Side-chain swaps in a nanobody against a cofactor biosynthesis protein

The target is a dinitrogenase iron-molybdenum cofactor biosynthesis protein, or possibly one domain of it.

Target sequence: MRVCVATSGSGGMKDYVSPVFGRCPTFTVIDLEGSRIKNVTVMQNFASMLGGAGIQATQMIANSGCNVVIAGSFGPNSSQILSMTRMDVRLYPPMPVENAIDLFNRGMLQPIFAMPISPYYVR

Starting nanobody sequence: QVQLQESGGGLVQAGGSLRLSCAASGYTGSFYAMGWYRQAPGKEREFVAAILSSGVTVYADSVKGRFTISRDNAKNTVYLQMNSLKPEDTAVYYCAAYRIRGGYHEYWGQGTQVTVSS

The predicted pose of the binder on its target:
């Protein structure tokens, strides 16, 4: 399982979950086997400088083989596309990536409860 | 206007306990998350704990087992019970609240000082 975390700084396990998805400077990509971290890499977010940054970032995440995406918020265009791809989307407030992964491992079965106010989970 | 007000800080001996409170006013809806952060002199602000609207909690490793975050949804109030305090817990503690409806918004309190003497 590949988890992509929008990060506010240079990335890594000590960096913070970014409040925004499309214009975050980096994504921290974690490969999980069960709950065990197998690999951690950092991607520069080249979409942050483009028009339609949310759409471009979503395409980059999909092309990276990510199954899960974590950020503090998602714009309407990103939310719509992520919903159509059935990607697991988690809204977490700013915290270290290491704590976000722990939270994700504890709650991976119920993403709706993690994002009751997300536009793409409106019921 | 949304305002956050922390209370409950002070001076305490190592091994002691304090309970911080943070009351939100000026907003009648719910926040998708509330949390506590702290900043010691000369250091960057660091994450302490958060509680999501679902009731799920998450803690920094340095405070797990000693600190407990809780919330009273009816009052838009969050608490931090701090037990087994250590000198390294000395910091200004900030309450934060996060809203997503109508766009992403962060709200911060002014902070409350916690001092743990050895």
């Amino acid at each position: 399982m590949r988890v992509c975390v929008a990060t506010s700084g240079s990335g890594g396990m000590k960096d913070y979950v970014s409040p925004v998805f499309g214009r975050c400077p980096t994504f921290t990509v974690i490969d999980l086997e069960g709950s065990r971290i197998k690999n951690v890499t950092v991607m520069q977010n080249f979409a942050s400088m483009l028009g339609g940054a949310g759409i471009q970032a979503t395409q980059m995440i999909a092309n990276s083989g990510c199954n899960v995406v974590i950020a503090g918020s998602f714009g309407p265009n990103s939310s719509q596309i992520l919903s159509m791809t059935r990607m697991d989307v988690r809204l977490y407030p700013p915290m270290p990536v290491e704590n976000a992964i722990d939270l994700f491992n504890r709650g991976m079965l119920q993403p709706i409860f993690a994002m009751p106010i997300s536009p793409y989970y409106v019921r | 206007q949304v305002q956050l007000q922390e209370s409950g800080g002070g001076l305490v001996q190592a091994g002691g306990s304090l309970r911080l409170s943070c009351a939100a006013s000026g907003y009648t809806g719910s926040f998708y998350a509330m949390g506590w952060y702290r900043q010691a002199p000369g250091k960057e602000r660091e994450f302490v704990a958060a509680i999501l609207s679902s009731g799920v909690t998450v803690y920094a490793d340095s405070v797990k087992g000693r600190f407990t975050i809780s919330r009273d949804n009816a009052k838009n109030t969050v608490y931090l019970q701090m037990n087994s305090l250590k000198p390294e817990d000395t910091a200004v503690y900030y309450c934060a609240a996060y809203r997503i409806r109508g766009g992403y918004h962060e709200y911060w309190g002014q902070g409350t000082q916690v001092t743990v003497s050895s």

Numbering runs sequentially along each chain and follows no antibody scheme. The target's site centres on a strand bearing Leu91 and Tyr92, the proline-rich loop from Pro93 to Pro96, and the helix that follows, with other loops around the edge.

All structures and binding outcomes here are computed predictions, with no affinity measurements behind them. Each mutant is built on, and compared with, the best design so far, called the incumbent. Every swap is in the nanobody.

What does isoleucine do in place of Leu52, a CDR2 residue that packs against the target's Tyr92 and Pro93?

Prediction: Binding is much weaker, and the starting design remains the incumbent. No reliable bound arrangement emerges. Isoleucine branches closer to the backbone and may fit poorly in this particular setting.

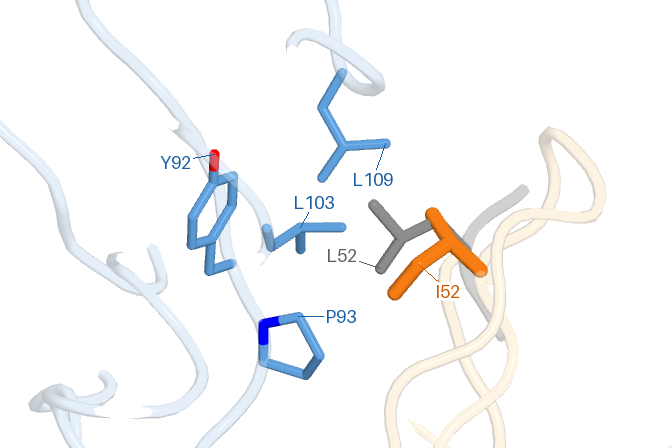
Isoleucine (orange) in place of Leu52 (gray), with target residues Tyr92, Pro93, Leu103 and Leu109 (blue). Only one of the repeated predictions is pictured each time, with dashes for its possible hydrogen bonds; some don't hold up in repeat predictions, and the text doesn't count them.

How does proline fare in place of Ile100, which grazes the target's Gly72, Ser73 and Leu91 from CDR3?

Prediction: Computed binding goes up, and this mutant becomes the incumbent. Pro100 only brushes Leu91, but the nanobody shifts and its Tyr104 gains packing against target Gly72. Proline restricts the backbone, so it may favor a loop shape that seats better.

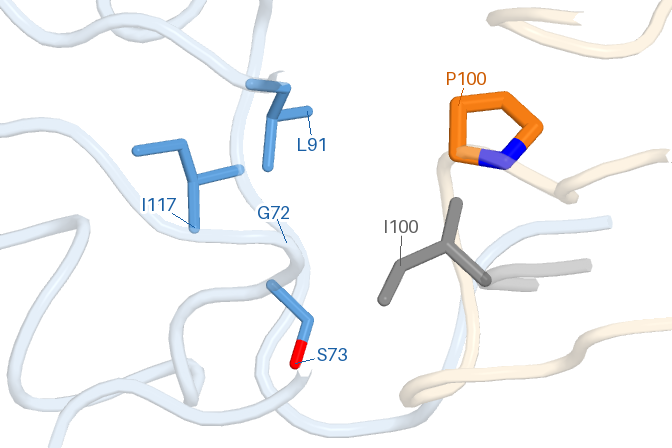
Proline in place of Ile100, with target Gly72, Ser73, Leu91 and Ile117.

What about phenylalanine in place of Tyr98, whose ring rests on the target's Pro93 and Pro94 from CDR3?

Prediction: The modelled interface improves, and Phe98 is carried forward. The ring keeps both proline contacts, while the nanobody's Tyr37 gains packing on Pro94. Tyrosine's hydroxyl seems unnecessary, and a less polar ring may suit this nonpolar patch.

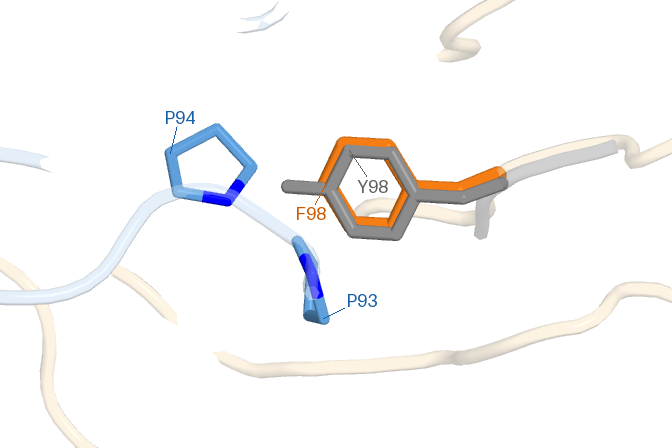
Phenylalanine in place of Tyr98, with target Pro93 and Pro94.

What happens when CDR2 takes isoleucine in place of Leu52, arginine in place of Gly55 and leucine in place of Val56 together? In the incumbent, Leu52 packs on the target's Tyr92, Pro93 and Leu103, Gly55 has no lasting contact, and Val56 lies against Leu103.

Prediction: Binding is stronger, and all three swaps enter the incumbent. Ile52 holds Tyr92 and Pro93, Arg55 skims target Ile112, and Leu56 reaches target Phe113; neither 52 nor 56 still packs on Leu103. The nanobody's Tyr32 moves its hydrogen bond from the backbone of target Gly72 to that of Leu91 and stops packing on Tyr92, while Tyr37 loses its packing on Pro94.

No single swap can take the credit. Isoleucine at 52 is predicted to be very damaging in the starting design, so its effect apparently depends on the accompanying swaps or the earlier CDR3 changes.

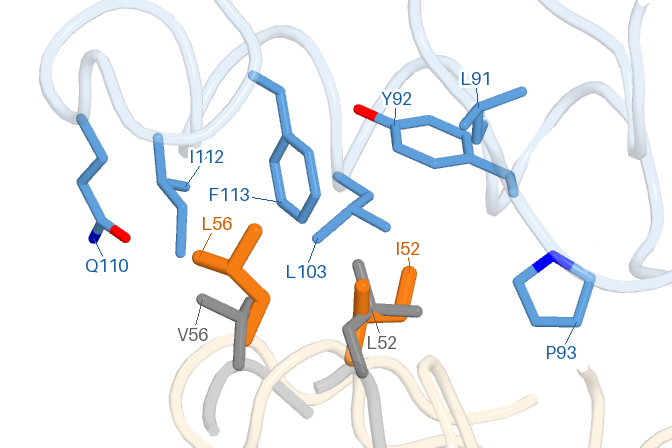
Isoleucine in place of Leu52 and leucine in place of Val56, with target Tyr92, Pro93, Leu103, Ile112 and Phe113.

What follows from valine in place of Ala33, the CDR1 residue sitting against target Pro93?

Prediction: The swap impairs binding, so Ala33 stays. Valine still touches Pro93, but the nanobody's Tyr32 loses its hydrogen bond to target Leu91, and its Phe47 comes off target Asn99. The extra bulk probably nudges the surfaces out of register.

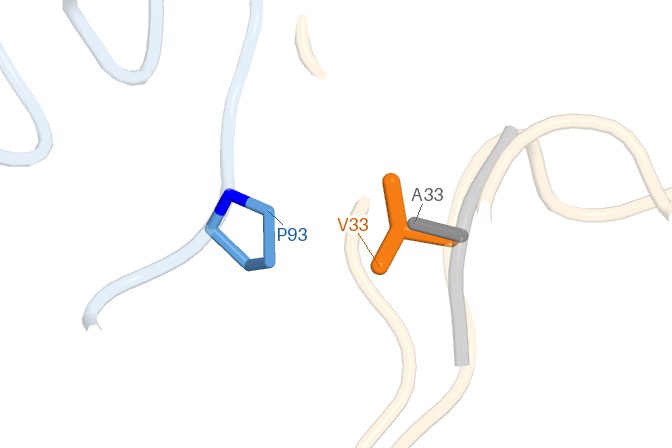
Valine in place of Ala33, with target Pro93.

How does the nanobody respond to alanine in place of Arg55, which only skims target Ile112?

Prediction: Computed binding holds level, and the incumbent keeps arginine. Alanine makes no lasting contact, suggesting that arginine's length and charge contribute little to the earlier three-swap gain.

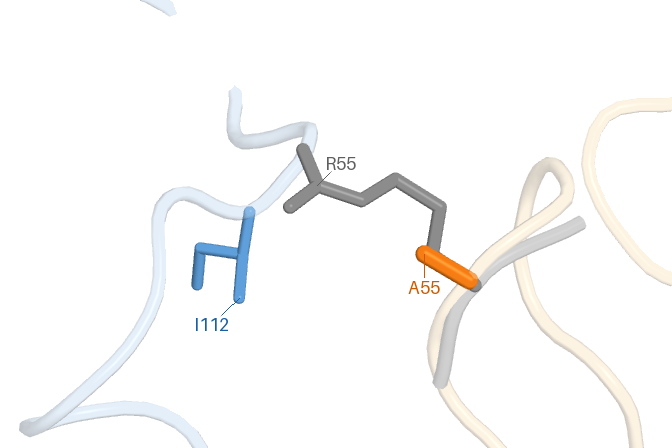
Alanine in place of Arg55, with target Ile112.

What does asparagine do in place of Leu56, which leans on target Phe113?

Prediction: The swap is tolerated without a gain, so Leu56 remains. Asparagine lies against the target's Met108 and Leu109 instead. These alternative contacts may make up for leaving Phe113.

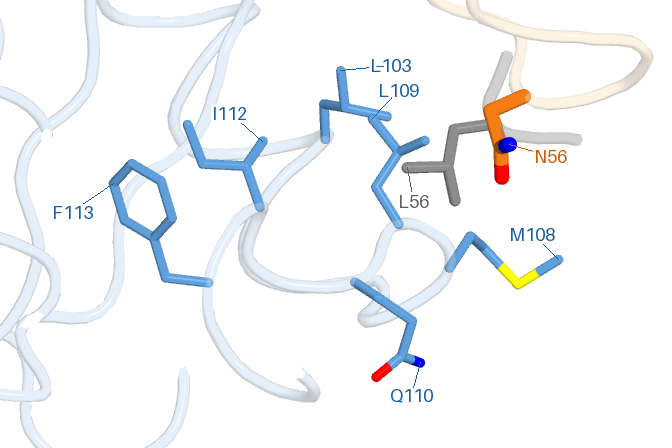
Asparagine in place of Leu56, with target Met108, Leu109 and Phe113 among the neighbors.

What about glutamate in place of Thr57, a CDR2 residue whose backbone hydrogen-bonds to target Arg106?

Prediction: Binding is about the same, and Thr57 is kept. The hydrogen bond persists, as it does not involve the swapped side chain. Glutamate could in principle pair with arginine, but no salt bridge appears.

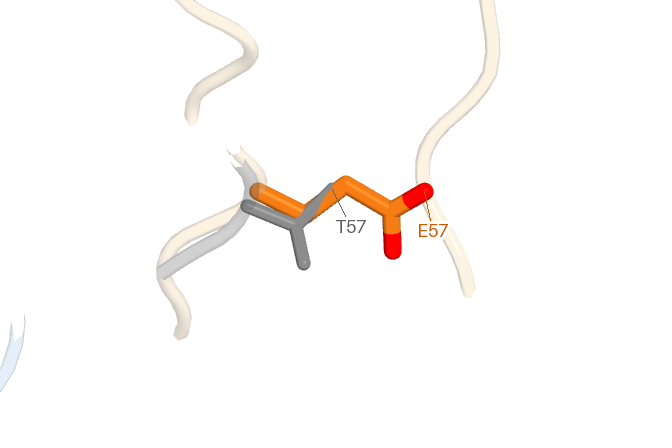
Glutamate in place of Thr57, with no target residue near enough to be drawn.

How does leucine fare in place of Arg101, which packs against target Tyr121 from CDR3?

Prediction: The modelled interface is about as good as before, leaving the incumbent unchanged. Leucine also packs on Tyr121, so the contact probably relies on arginine's hydrocarbon stretch more than its charge.

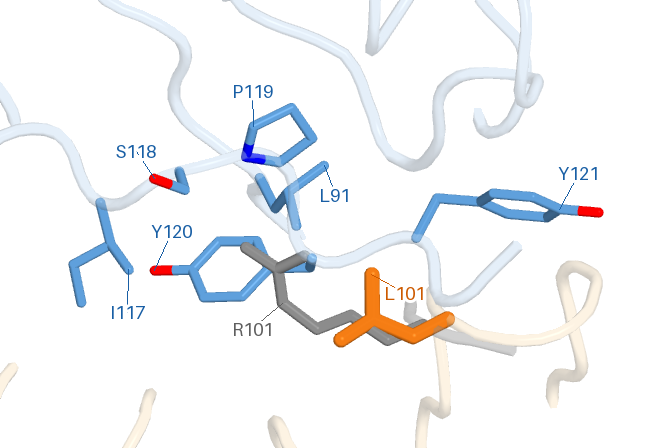
Leucine in place of Arg101, with target Leu91 and Ile117 through Tyr121.

What comes of asparagine in place of Ser53, a CDR2 residue with no persistent target contact?

Prediction: Computed binding hardly moves, and serine stays. Asparagine finds no partner either. The nanobody's Tyr37 regains packing on target Pro94, without evident benefit.

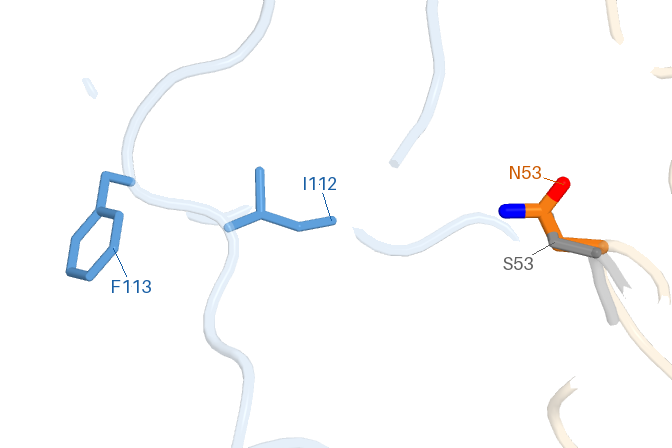
Asparagine in place of Ser53, with target Ile112 and Phe113.

And what of leucine, a larger, nonpolar residue, in place of the same unengaged Ser53?

Prediction: This swap is neutral and is not adopted. Leucine just reaches target Gln110, probably too lightly to matter.

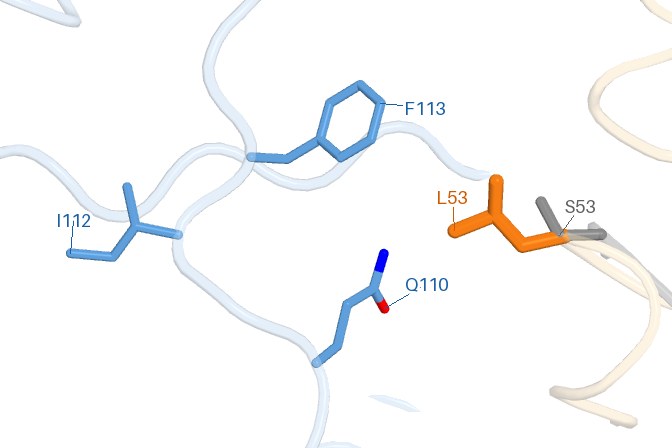
Leucine in place of Ser53, with target Gln110, Ile112 and Phe113.

What happens with glycine in place of Arg101, the side chain lying against target Tyr121?

Prediction: The modelled interface deteriorates, so Arg101 is retained. Glycine loses Tyr121 and merely brushes target Pro119. The nanobody's Pro100 also loses the packing it has on target Leu91 in the incumbent, although Tyr37 gains packing on Pro94. Since leucine serves as well as arginine, the likely cost is lost side-chain bulk, perhaps with a floppier loop.

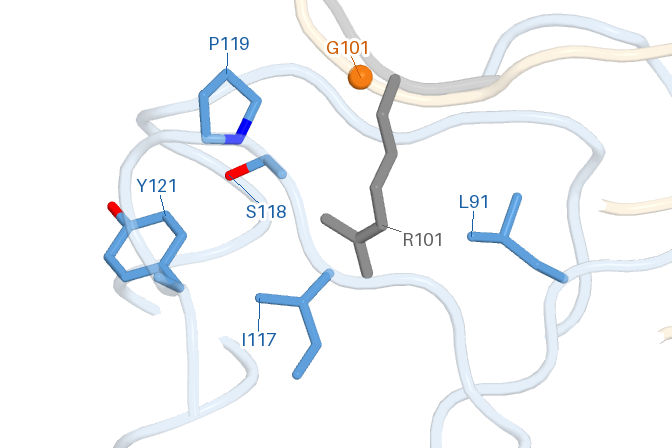
Glycine in place of Arg101, with target Leu91, Pro119 and Tyr121 among the neighbors.

What does valine do in place of Phe98, the ring covering target Pro93 and Pro94?

Prediction: Computed binding goes down sharply, and Phe98 stays. The mutant has no dependable docked position, so its contacts cannot be read. Tyrosine and phenylalanine both offer the prolines a broad, flat face, which valine is probably too small to replace.

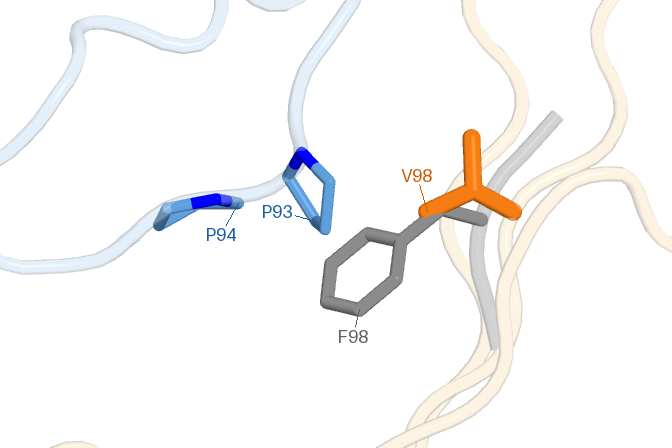
Valine in place of Phe98, with target Pro93 and Pro94.

How does threonine fare in place of Ser53, which has no steady hold on the target?

Prediction: Binding is essentially unchanged, as is the incumbent. Threonine keeps the hydroxyl and adds a methyl group, but neither engages the target.

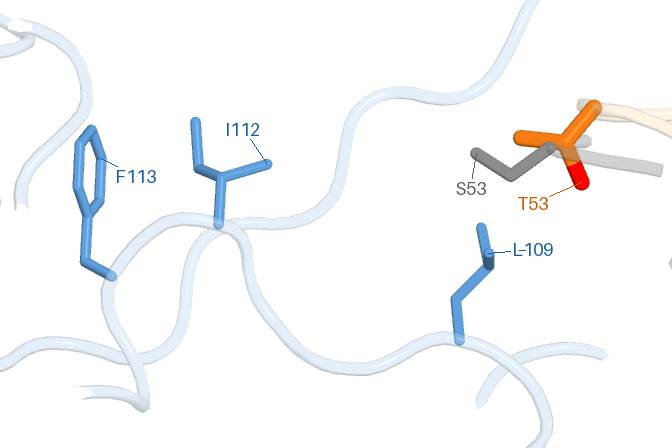
Threonine in place of Ser53, with target Leu109, Ile112 and Phe113.

What about valine in place of Ser53, again replacing a residue without a regular contact?

Prediction: The swap is tolerated but brings no advantage, so serine remains. Valine also stays clear of the target. With polar and nonpolar replacements faring alike, position 53 appears to lie outside the working interface.

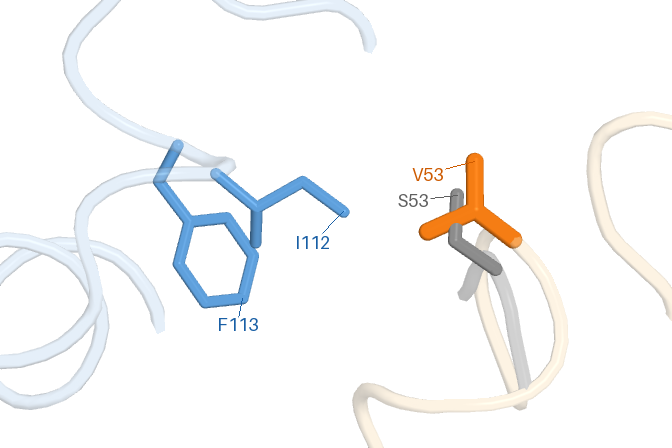
Valine in place of Ser53, with target Ile112 and Phe113.

The best design overall is the mutant with three CDR2 swaps, carrying Ile52, Arg55 and Leu56 on top of Phe98 and Pro100. Its predicted binding is far stronger than the starting design's, and its interface is modelled with confidence.

Final nanobody sequence: QVQLQESGGGLVQAGGSLRLSCAASGYTGSFYAMGWYRQAPGKEREFVAAIISSRLTVYADSVKGRFTISRDNAKNTVYLQMNSLKPEDTAVYYCAAFRPRGGYHEYWGQGTQVTVSS

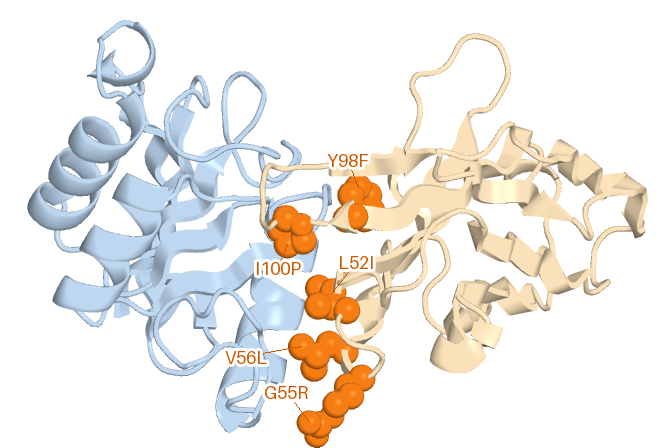
The final complex, with the target pale blue, the nanobody pale orange and side chains that differ from the start as orange spheres.

The predictions favor close, nonpolar packing around the target's Pro93 and Pro94. In the nanobody, that means an aromatic ring at 98, with phenylalanine ahead of tyrosine, and a small residue such as alanine at 33. Position 52 packs an aliphatic side chain on target Tyr92 and Pro93, but its preferred shape depends on context. In CDR3, proline is favored over isoleucine at 100, and 101 needs enough side chain to lie against target Tyr121, whether arginine or leucine.

The nanobody's Phe47 and Val58 pack around target Met95, while Tyr32, Tyr37, Phe47, Thr57 and Tyr59 supply hydrogen bonds involving backbone atoms. Of these, only Thr57 is varied, so the others' preferences are unknown. Also untested is the nanobody's Asp61, which sits near like charges on target Glu98 and Asp102.

Positions 53, 55, 56 and 57 accept the alternatives tried on the best design, without predicted gain. The predictions argue against added bulk at 33, loss of the ring at 98, glycine at 101, and isoleucine at 52 as a lone change to the starting design.